A binder for this site on epoxyqueuosine reductase from Bacteroidales faces a mixed chemical problem. Positively charged lysine and arginine side chains lie beside aromatic rings, a proline and loops with exposed backbone, so one small surface has to accommodate charge, nonpolar packing and hydrogen bonding together.

The target sequence is: MLATQDISRQIKDYAYSLGFDACGICKAEPIEVEEQQHFKDWISDSYHADMDYMARNTEKRCDPTLLVEGSRSVISVALNYYPETKQPQENPQFAYYAYGKDYHDVVKSKLQTLLDYIKSLEPTTEGRAFVDTAPILERYWAAKAGLGFIGKNSLLIIPKKGSYFFLGELIINLELTYDTPLDLSCGNCTRCLDACPTAAIVKPRVVNASKCISYQTIENRGEIDEQVIPKMNNRFYGCDICQQVCPWNRYSQPHQTEEFNPSQAFLDLSFDRLDKLSVEDYQKIFKGSAVKRAKFTGLKRNLEALRQNMK

The starting design, a 63-residue minibinder, is: REFTKEKLEALLEANPNSNFERRDFELFLEVNGDNSDEKFLQFVSAMYRGDDFKKEKLKAVLR

A model of the two together, with the target as the first chain:
Amino acid sequence: MLATQDISRQIKDYAYSLGFDACGICKAEPIEVEEQQHFKDWISDSYHADMDYMARNTEKRCDPTLLVEGSRSVISVALNYYPETKQPQENPQFAYYAYGKDYHDVVKSKLQTLLDYIKSLEPTTEGRAFVDTAPILERYWAAKAGLGFIGKNSLLIIPKKGSYFFLGELIINLELTYDTPLDLSCGNCTRCLDACPTAAIVKPRVVNASKCISYQTIENRGEIDEQVIPKMNNRFYGCDICQQVCPWNRYSQPHQTEEFNPSQAFLDLSFDRLDKLSVEDYQKIFKGSAVKRAKFTGLKRNLEALRQNMK
Amino acid sequence: REFTKEKLEALLEANPNSNFERRDFELFLEVNGDNSDEKFLQFVSAMYRGDDFKKEKLKAVLR
Repeated sequence: MLATQDISRQIKDYAYSLGFDACGICKAEPIEVEEQQHFKDWISDSYHADMDYMARNTEKRCDPTLLVEGSRSVISVALNYYPETKQPQENPQFAYYAYGKDYHDVVKSKLQTLLDYIKSLEPTTEGRAFVDTAPILERYWAAKAGLGFIGKNSLLIIPKKGSYFFLGELIINLELTYDTPLDLSCGNCTRCLDACPTAAIVKPRVVNASKCISYQTIENRGEIDEQVIPKMNNRFYGCDICQQVCPWNRYSQPHQTEEFNPSQAFLDLSFDRLDKLSVEDYQKIFKGSAVKRAKFTGLKRNLEALRQNMK
Repeated sequence: REFTKEKLEALLEANPNSNFERRDFELFLEVNGDNSDEKFLQFVSAMYRGDDFKKEKLKAVLR
């Protein structure tokens, strides 16, 4: 049996060897009552819009010990997705997270490899890997584990690295050495609130999804809100404005994950090419991409909204 | 007490091998409306968590 400090250090070292840019460890326990209330208020104010799944499993979302039996530790990881090669600015813009292959499989595969490594050190280890889709407040756990702080735009900000990170977790039955939250905040900065074209950030750390260009172009299955359309400019799929204006993102560096590199076909998607895009071309270009969440009809809807702004 | 450009230059001169950068100070000013030595120490301590050498040298300059 290895000492708890040695195992915890080995876990972090191995996570970095897998390509994660940050790794922290905290105790698996119910989240603070204030954070539980913050989430419940967000739901009761309907700021989750039509994402009904956010209102389900609130109890598990607030308590990882209900999600994974016997859990003792949450291992939080971050993986850089900031692209070196970007679309020409004149083309309809995709948010950076949508470049390349869908991150869920990439992050979860690395987490499963990390879990297997932990089991090789301590064979009684049981646990599960999570990325995005489970009832887990990923930004809360990353901040609790000391990876960064939650900015006014509701994103995790990692000091000296920025906010362009995918998050993931292992929840395991092994007690480890725990990290602590950072004593940092946005201070007096309001750049994200001021720059949001739809004022979707209603107050620090509170986003009304129904006003957000990301929600409207990705998650919304109906027509895009008429009040949002004139504010989209050329933002075709997702929105990075609240990240692009954040001064912490001056530290962003290109990712090193081959799966996240965009294809030339993706980079070449001009308005005209998107307008002429067949279902067959869509399936080929976006094979394995997170962009498929909006489906072909969603992309055509988004393009029509951009066309209205041209008039 | 306020953290000034003179204190910044003294900090950089005293720590020629550190990874601390002028853009860290620029960021501090942009995100804080308050340039007190205490606020700057808190900011740097969190940015360079786990590097006690830089933290202690900063405290010496601010005294």

Every structure and binding outcome here is a computed prediction, not a measurement. Each step changes the reference, meaning the best design so far, and is compared with it. Changes are always in the binder.

Q: Is changing leucine 27 to tyrosine and glutamate 30 to isoleucine predicted to strengthen or weaken binding?

A: It is predicted to weaken it greatly. Both positions are in helix 2, where Leu27 rests against the target's Pro247, Trp248 and Tyr251, and Glu30 forms salt bridges with its Arg191 and Arg250. The variant cannot be placed reliably on the target. Tyrosine may crowd the rings and isoleucine cannot pair with arginine, but their effects are not separated.

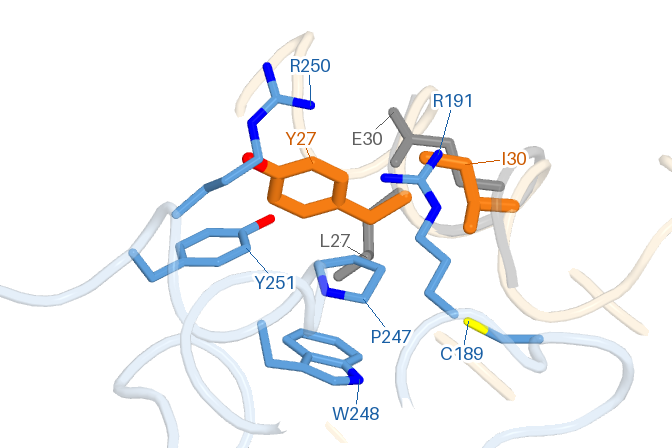
Leucine 27 to tyrosine and glutamate 30 to isoleucine near the target's Arg191, Trp248 and Tyr251, with old side chains gray, new ones orange and target residues blue. In every panel, a dashed line is a polar contact in that particular model; the text follows the consensus of the predictions, so the two can differ.

Q: Does aspartate 24 to glutamate push the predicted affinity up or down?

A: Down. From helix 2, Asp24 makes a salt bridge with the target's Lys160 and a hydrogen bond to its Tyr251. Glutamate keeps the charge, yet no dependable binding arrangement emerges. Its extra methylene probably puts the carboxylate out of position for these partners.

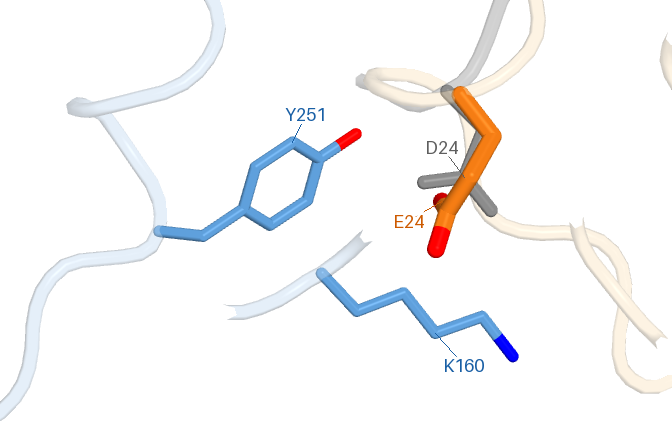
Aspartate 24 to glutamate, with the target's Lys160 and Tyr251.

Q: Does leucine 27 to proline, together with glycine 33 to threonine, sacrifice predicted binding strength?

A: Yes, a great deal of it, and the variant's position on the target is uncertain. Proline lacks a backbone NH and may distort helix 2 just where Leu27 meets the target's rings. Gly33, in a loop, only grazes the target's Asn188, but threonine could restrict that loop, so either change may contribute.

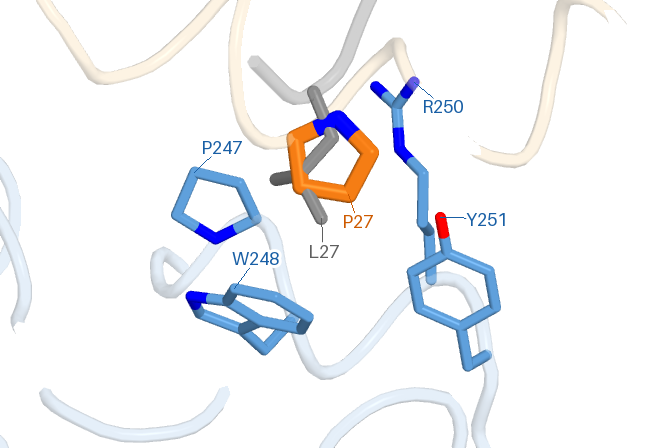
Leucine 27 to proline, with the target's Pro247, Trp248 and Tyr251.

Q: Is aspartate 24 to valine predicted to strengthen or weaken binding?

A: It is predicted to weaken it sharply, with no trustworthy model of the complex. Valine can neither pair with the target's Lys160 nor hydrogen-bond to its Tyr251. Taken with the milder loss for glutamate, this suggests that both charge and length matter here.

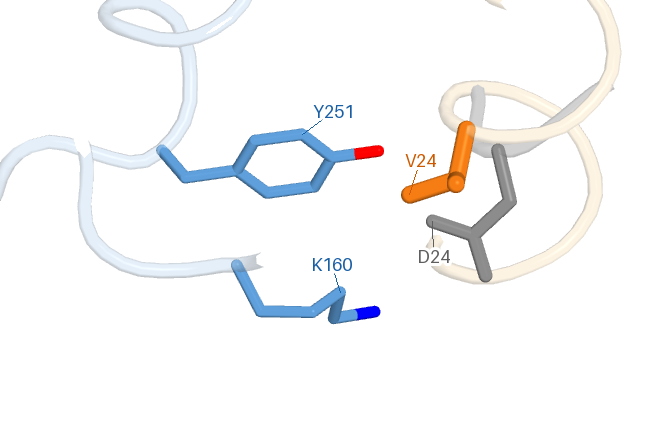
Aspartate 24 to valine, overlaid on the reference's pose, with the target's Lys160 and Tyr251.

Q: Which way does lysine 54 to isoleucine move the predicted affinity?

A: Up, and this variant becomes the reference. Position 54 is in helix 4, and neither side chain keeps a lasting contact with the target. Elsewhere, the binder's Arg23 gains a hydrogen bond to the backbone of the target's Arg250. The effect may be indirect, and the contacts do not reveal how it arises.

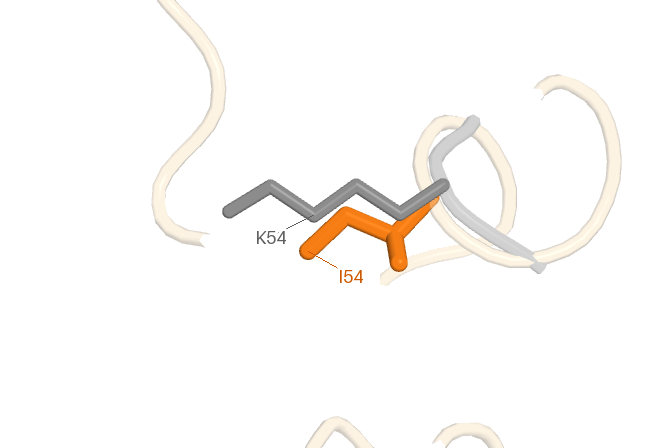
Lysine 54 to isoleucine, with no target residue close enough to be drawn.

Q: Does arginine 23 to alanine come at a cost in predicted binding strength?

A: Yes, it does. Arg23, in helix 2, hydrogen-bonds to the target's Arg250 backbone and lies against its Tyr251, to which it also makes a backbone hydrogen bond. Alanine hardly reaches either residue, suggesting that this position needs a side chain large enough to cover them.

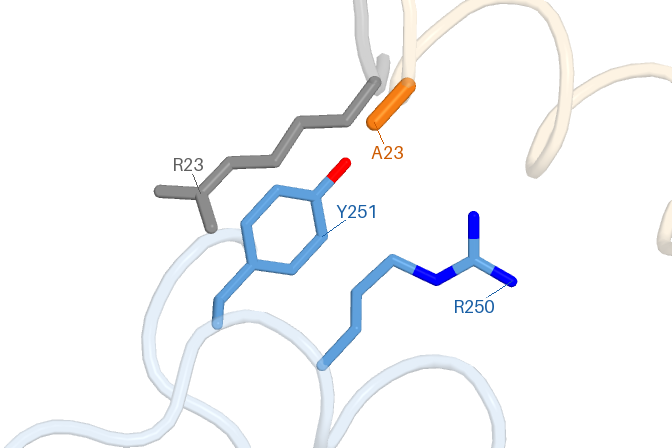
Arginine 23 to alanine, with the target's Arg250 and Tyr251.

Q: Is changing lysine 39 to serine and methionine 47 to phenylalanine predicted to strengthen or weaken binding?

A: Neither; predicted binding stays about the same, and the reference is kept. Both positions are in helix 3, but 39 has no persistent target contact before or after. Phe47 retains methionine's contacts with the target's Lys160 and Trp248 and adds Pro159 and Tyr251. The binder's Val31 also reaches Trp248, while its Phe43 loses that contact and its Asn32 loses a backbone hydrogen bond to the target's Asn188. Gains and losses may cancel.

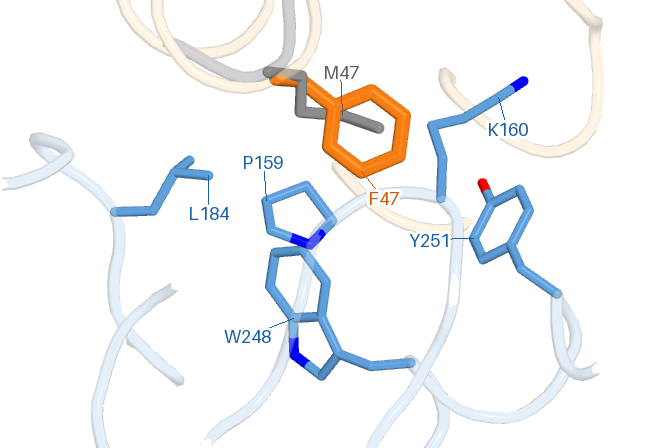
Methionine 47 to phenylalanine, with the target's Pro159, Lys160, Trp248 and Tyr251.

Q: Does glutamate 21 to glutamine, with glutamate 30 to phenylalanine, push the predicted affinity up or down?

A: Down. The loop residue Glu21 has a salt bridge with the target's Lys160, whereas neutral Gln21 only brushes its Tyr251. Phe30 lies against the target's Cys189, Arg191 and Pro247 but gives up the arginine salt bridges. The binder's Asp24 also loses its pairing with Lys160. The new packing apparently cannot make up for the combined loss of charge interactions.

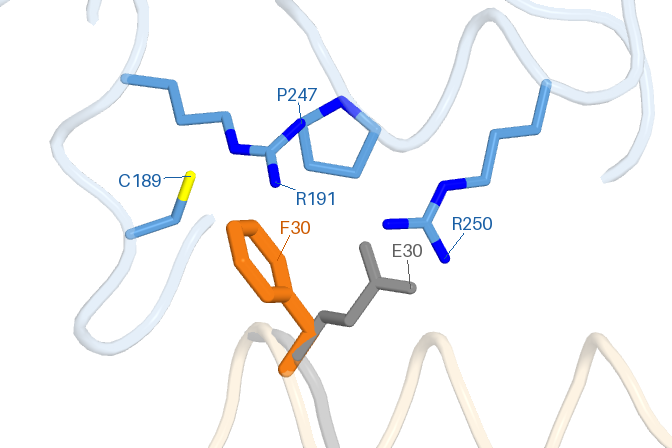
Glutamate 30 to phenylalanine, with the target's Cys189, Arg191, Pro247 and Arg250.

Q: Is predicted binding strength sacrificed by glutamate 21 to methionine plus methionine 47 to glutamate?

A: Yes, heavily, and the modelling settles on no credible complex. Met21 cannot form a salt bridge with the target's Lys160, while Glu47 puts a charge where methionine rests on that lysine and on Trp248. Either the lost pairing or the cost of burying a carboxylate could be responsible.

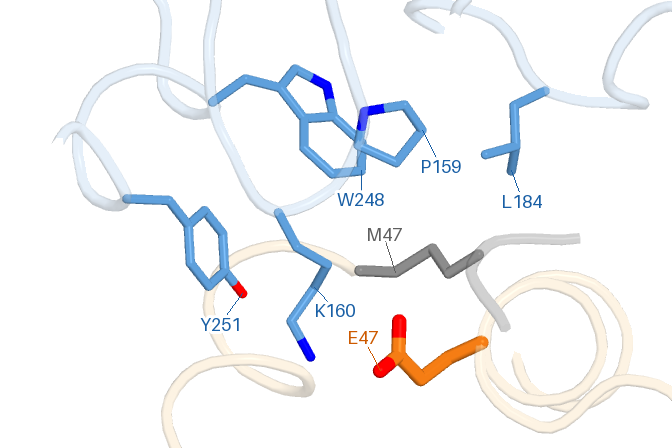
Methionine 47 to glutamate, with the target's Lys160, Leu184 and Trp248.

Q: Is changing arginine 23 to tryptophan and valine 31 to isoleucine predicted to strengthen or weaken binding?

A: It is predicted to strengthen it greatly, and both changes join Ile54 in the new reference. Trp23 spreads over the target's Pro247, Arg250 and Tyr251, and hydrogen-bonds to the Pro247 backbone in place of arginine's bonds. Further along helix 2, Ile31 keeps valine's backbone hydrogen bond with the target's Asn188 but nestles against Cys186 and Trp248 instead of Cys189.

The binder's Glu21 now touches Tyr251 as well, and its Glu30 gains Cys189 while losing the Arg250 salt bridge. Fuller nonpolar packing plausibly explains the gain, though neither change can be credited alone.

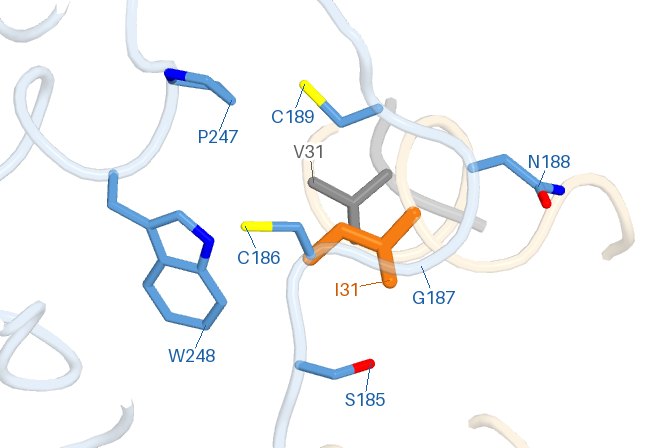
Valine 31 to isoleucine, with the target's Cys186, Asn188, Cys189 and Trp248.

Q: Does glutamate 30 to aspartate send the predicted affinity up or down?

A: Down, by a wide margin. Aspartate keeps the salt bridge with the target's Arg191 but loses glutamate's packing against Cys189. The longer side chain may be needed to do both, although this modest difference in contacts does not fully explain so large a drop.

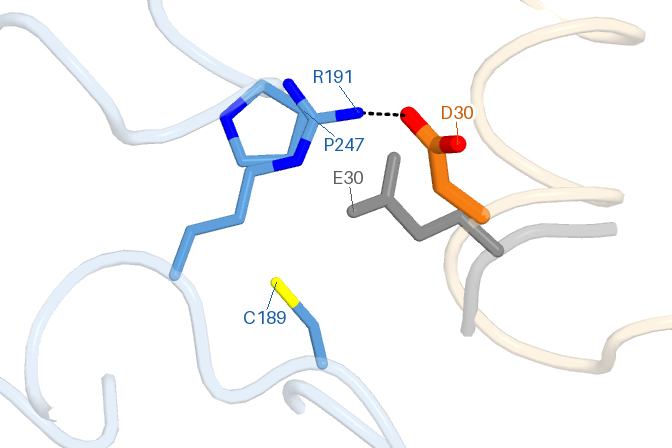
Glutamate 30 to aspartate, with the target's Cys189, Arg191 and Pro247.

Q: Does glutamate 21 to asparagine, with isoleucine 31 to proline, sacrifice predicted binding strength?

A: Yes, severely, leaving the binder without a convincing placement. Asn21 lacks the charge that pairs with the target's Lys160. Proline may bend helix 2, disturbing both the backbone bond to the target's Asn188 and the fit against Cys186 and Trp248. The share of each change is unknown.

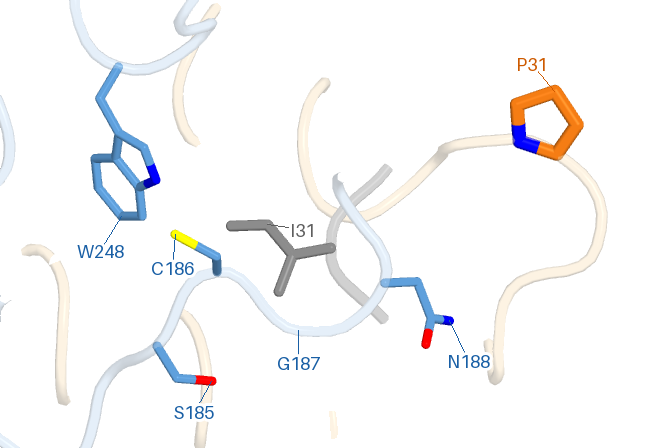
Isoleucine 31 to proline, overlaid on the reference's pose, with the target's Cys186, Asn188 and Trp248.

Q: Is changing glutamate 30 to aspartate and methionine 47 to leucine predicted to strengthen or weaken binding?

A: It is predicted to weaken it greatly. Asp30 pairs with the target's Arg191 and Arg250 and touches Pro247, but again misses Cys189. Leu47 keeps the target's Lys160 and Trp248 while trading Leu184 for Pro159. The binder's Trp23 loses its hold on Pro247, and its Glu21 leaves Tyr251. Since Asp30 alone causes a large predicted drop, leucine need not be at fault.

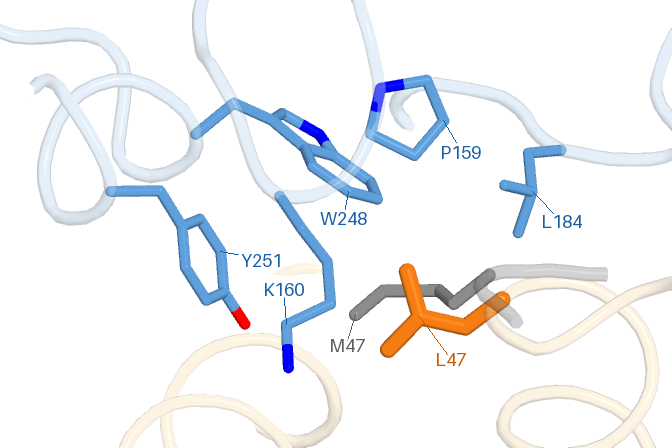
Methionine 47 to leucine, with the target's Pro159, Lys160, Leu184 and Trp248.

Q: Which way do aspartate 24 to phenylalanine and glutamate 30 to aspartate move the predicted affinity?

A: Far down, with no reliable bound arrangement. Phenylalanine cannot reproduce Asp24's polar bonds to the target's Lys160 and Tyr251. That fits the other replacements at this position, but the already unfavorable Asp30 obscures its separate cost.

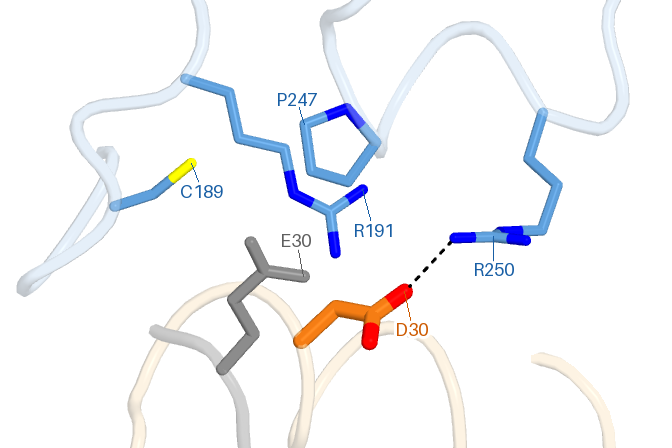
Glutamate 30 to aspartate, with the target's Cys189, Arg191, Pro247 and Arg250.

The best design overall carries lysine 54 to isoleucine, arginine 23 to tryptophan and valine 31 to isoleucine. It is predicted to bind far better than the start, with a confidently modelled interface.

Its sequence is: REFTKEKLEALLEANPNSNFERWDFELFLEINGDNSDEKFLQFVSAMYRGDDFIKEKLKAVLR

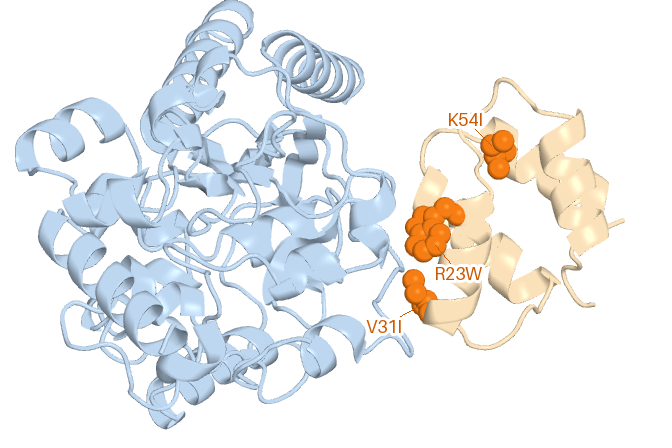
The whole final complex, with the target pale blue, the binder pale orange and side chains that differ from the start as orange spheres.

The predictions favor a nonpolar center with acids around it. The binder's Trp23, Leu27 and Ile31 cover the target's Pro247, Trp248 and Tyr251 between them, while its Phe43, Ala46 and Met47 meet the target's Leu184. Position 47 appears to tolerate phenylalanine too, and Ile54 is favored away from the interface.

The target's Lys160 is best served by the binder's Asp24 and probably Glu21, which is never changed alone, and the target's Arg191 by Glu30. Hydrogen bonds from the binder's Asn19 backbone and Tyr48 to Lys160, from its Ile31 and Asn32 backbone to Asn188, and from its Arg49 to the target's Gly146, Thr180 and Pro181 complete the modelled interface.

The predictions argue against shrinking position 23 to alanine, replacing Asp24 or shortening Glu30, even when charge is preserved. On the weaker evidence of paired changes, they also discourage proline in helix 2, tyrosine at 27, a carboxylate at 47 and neutral residues at 21 or 30.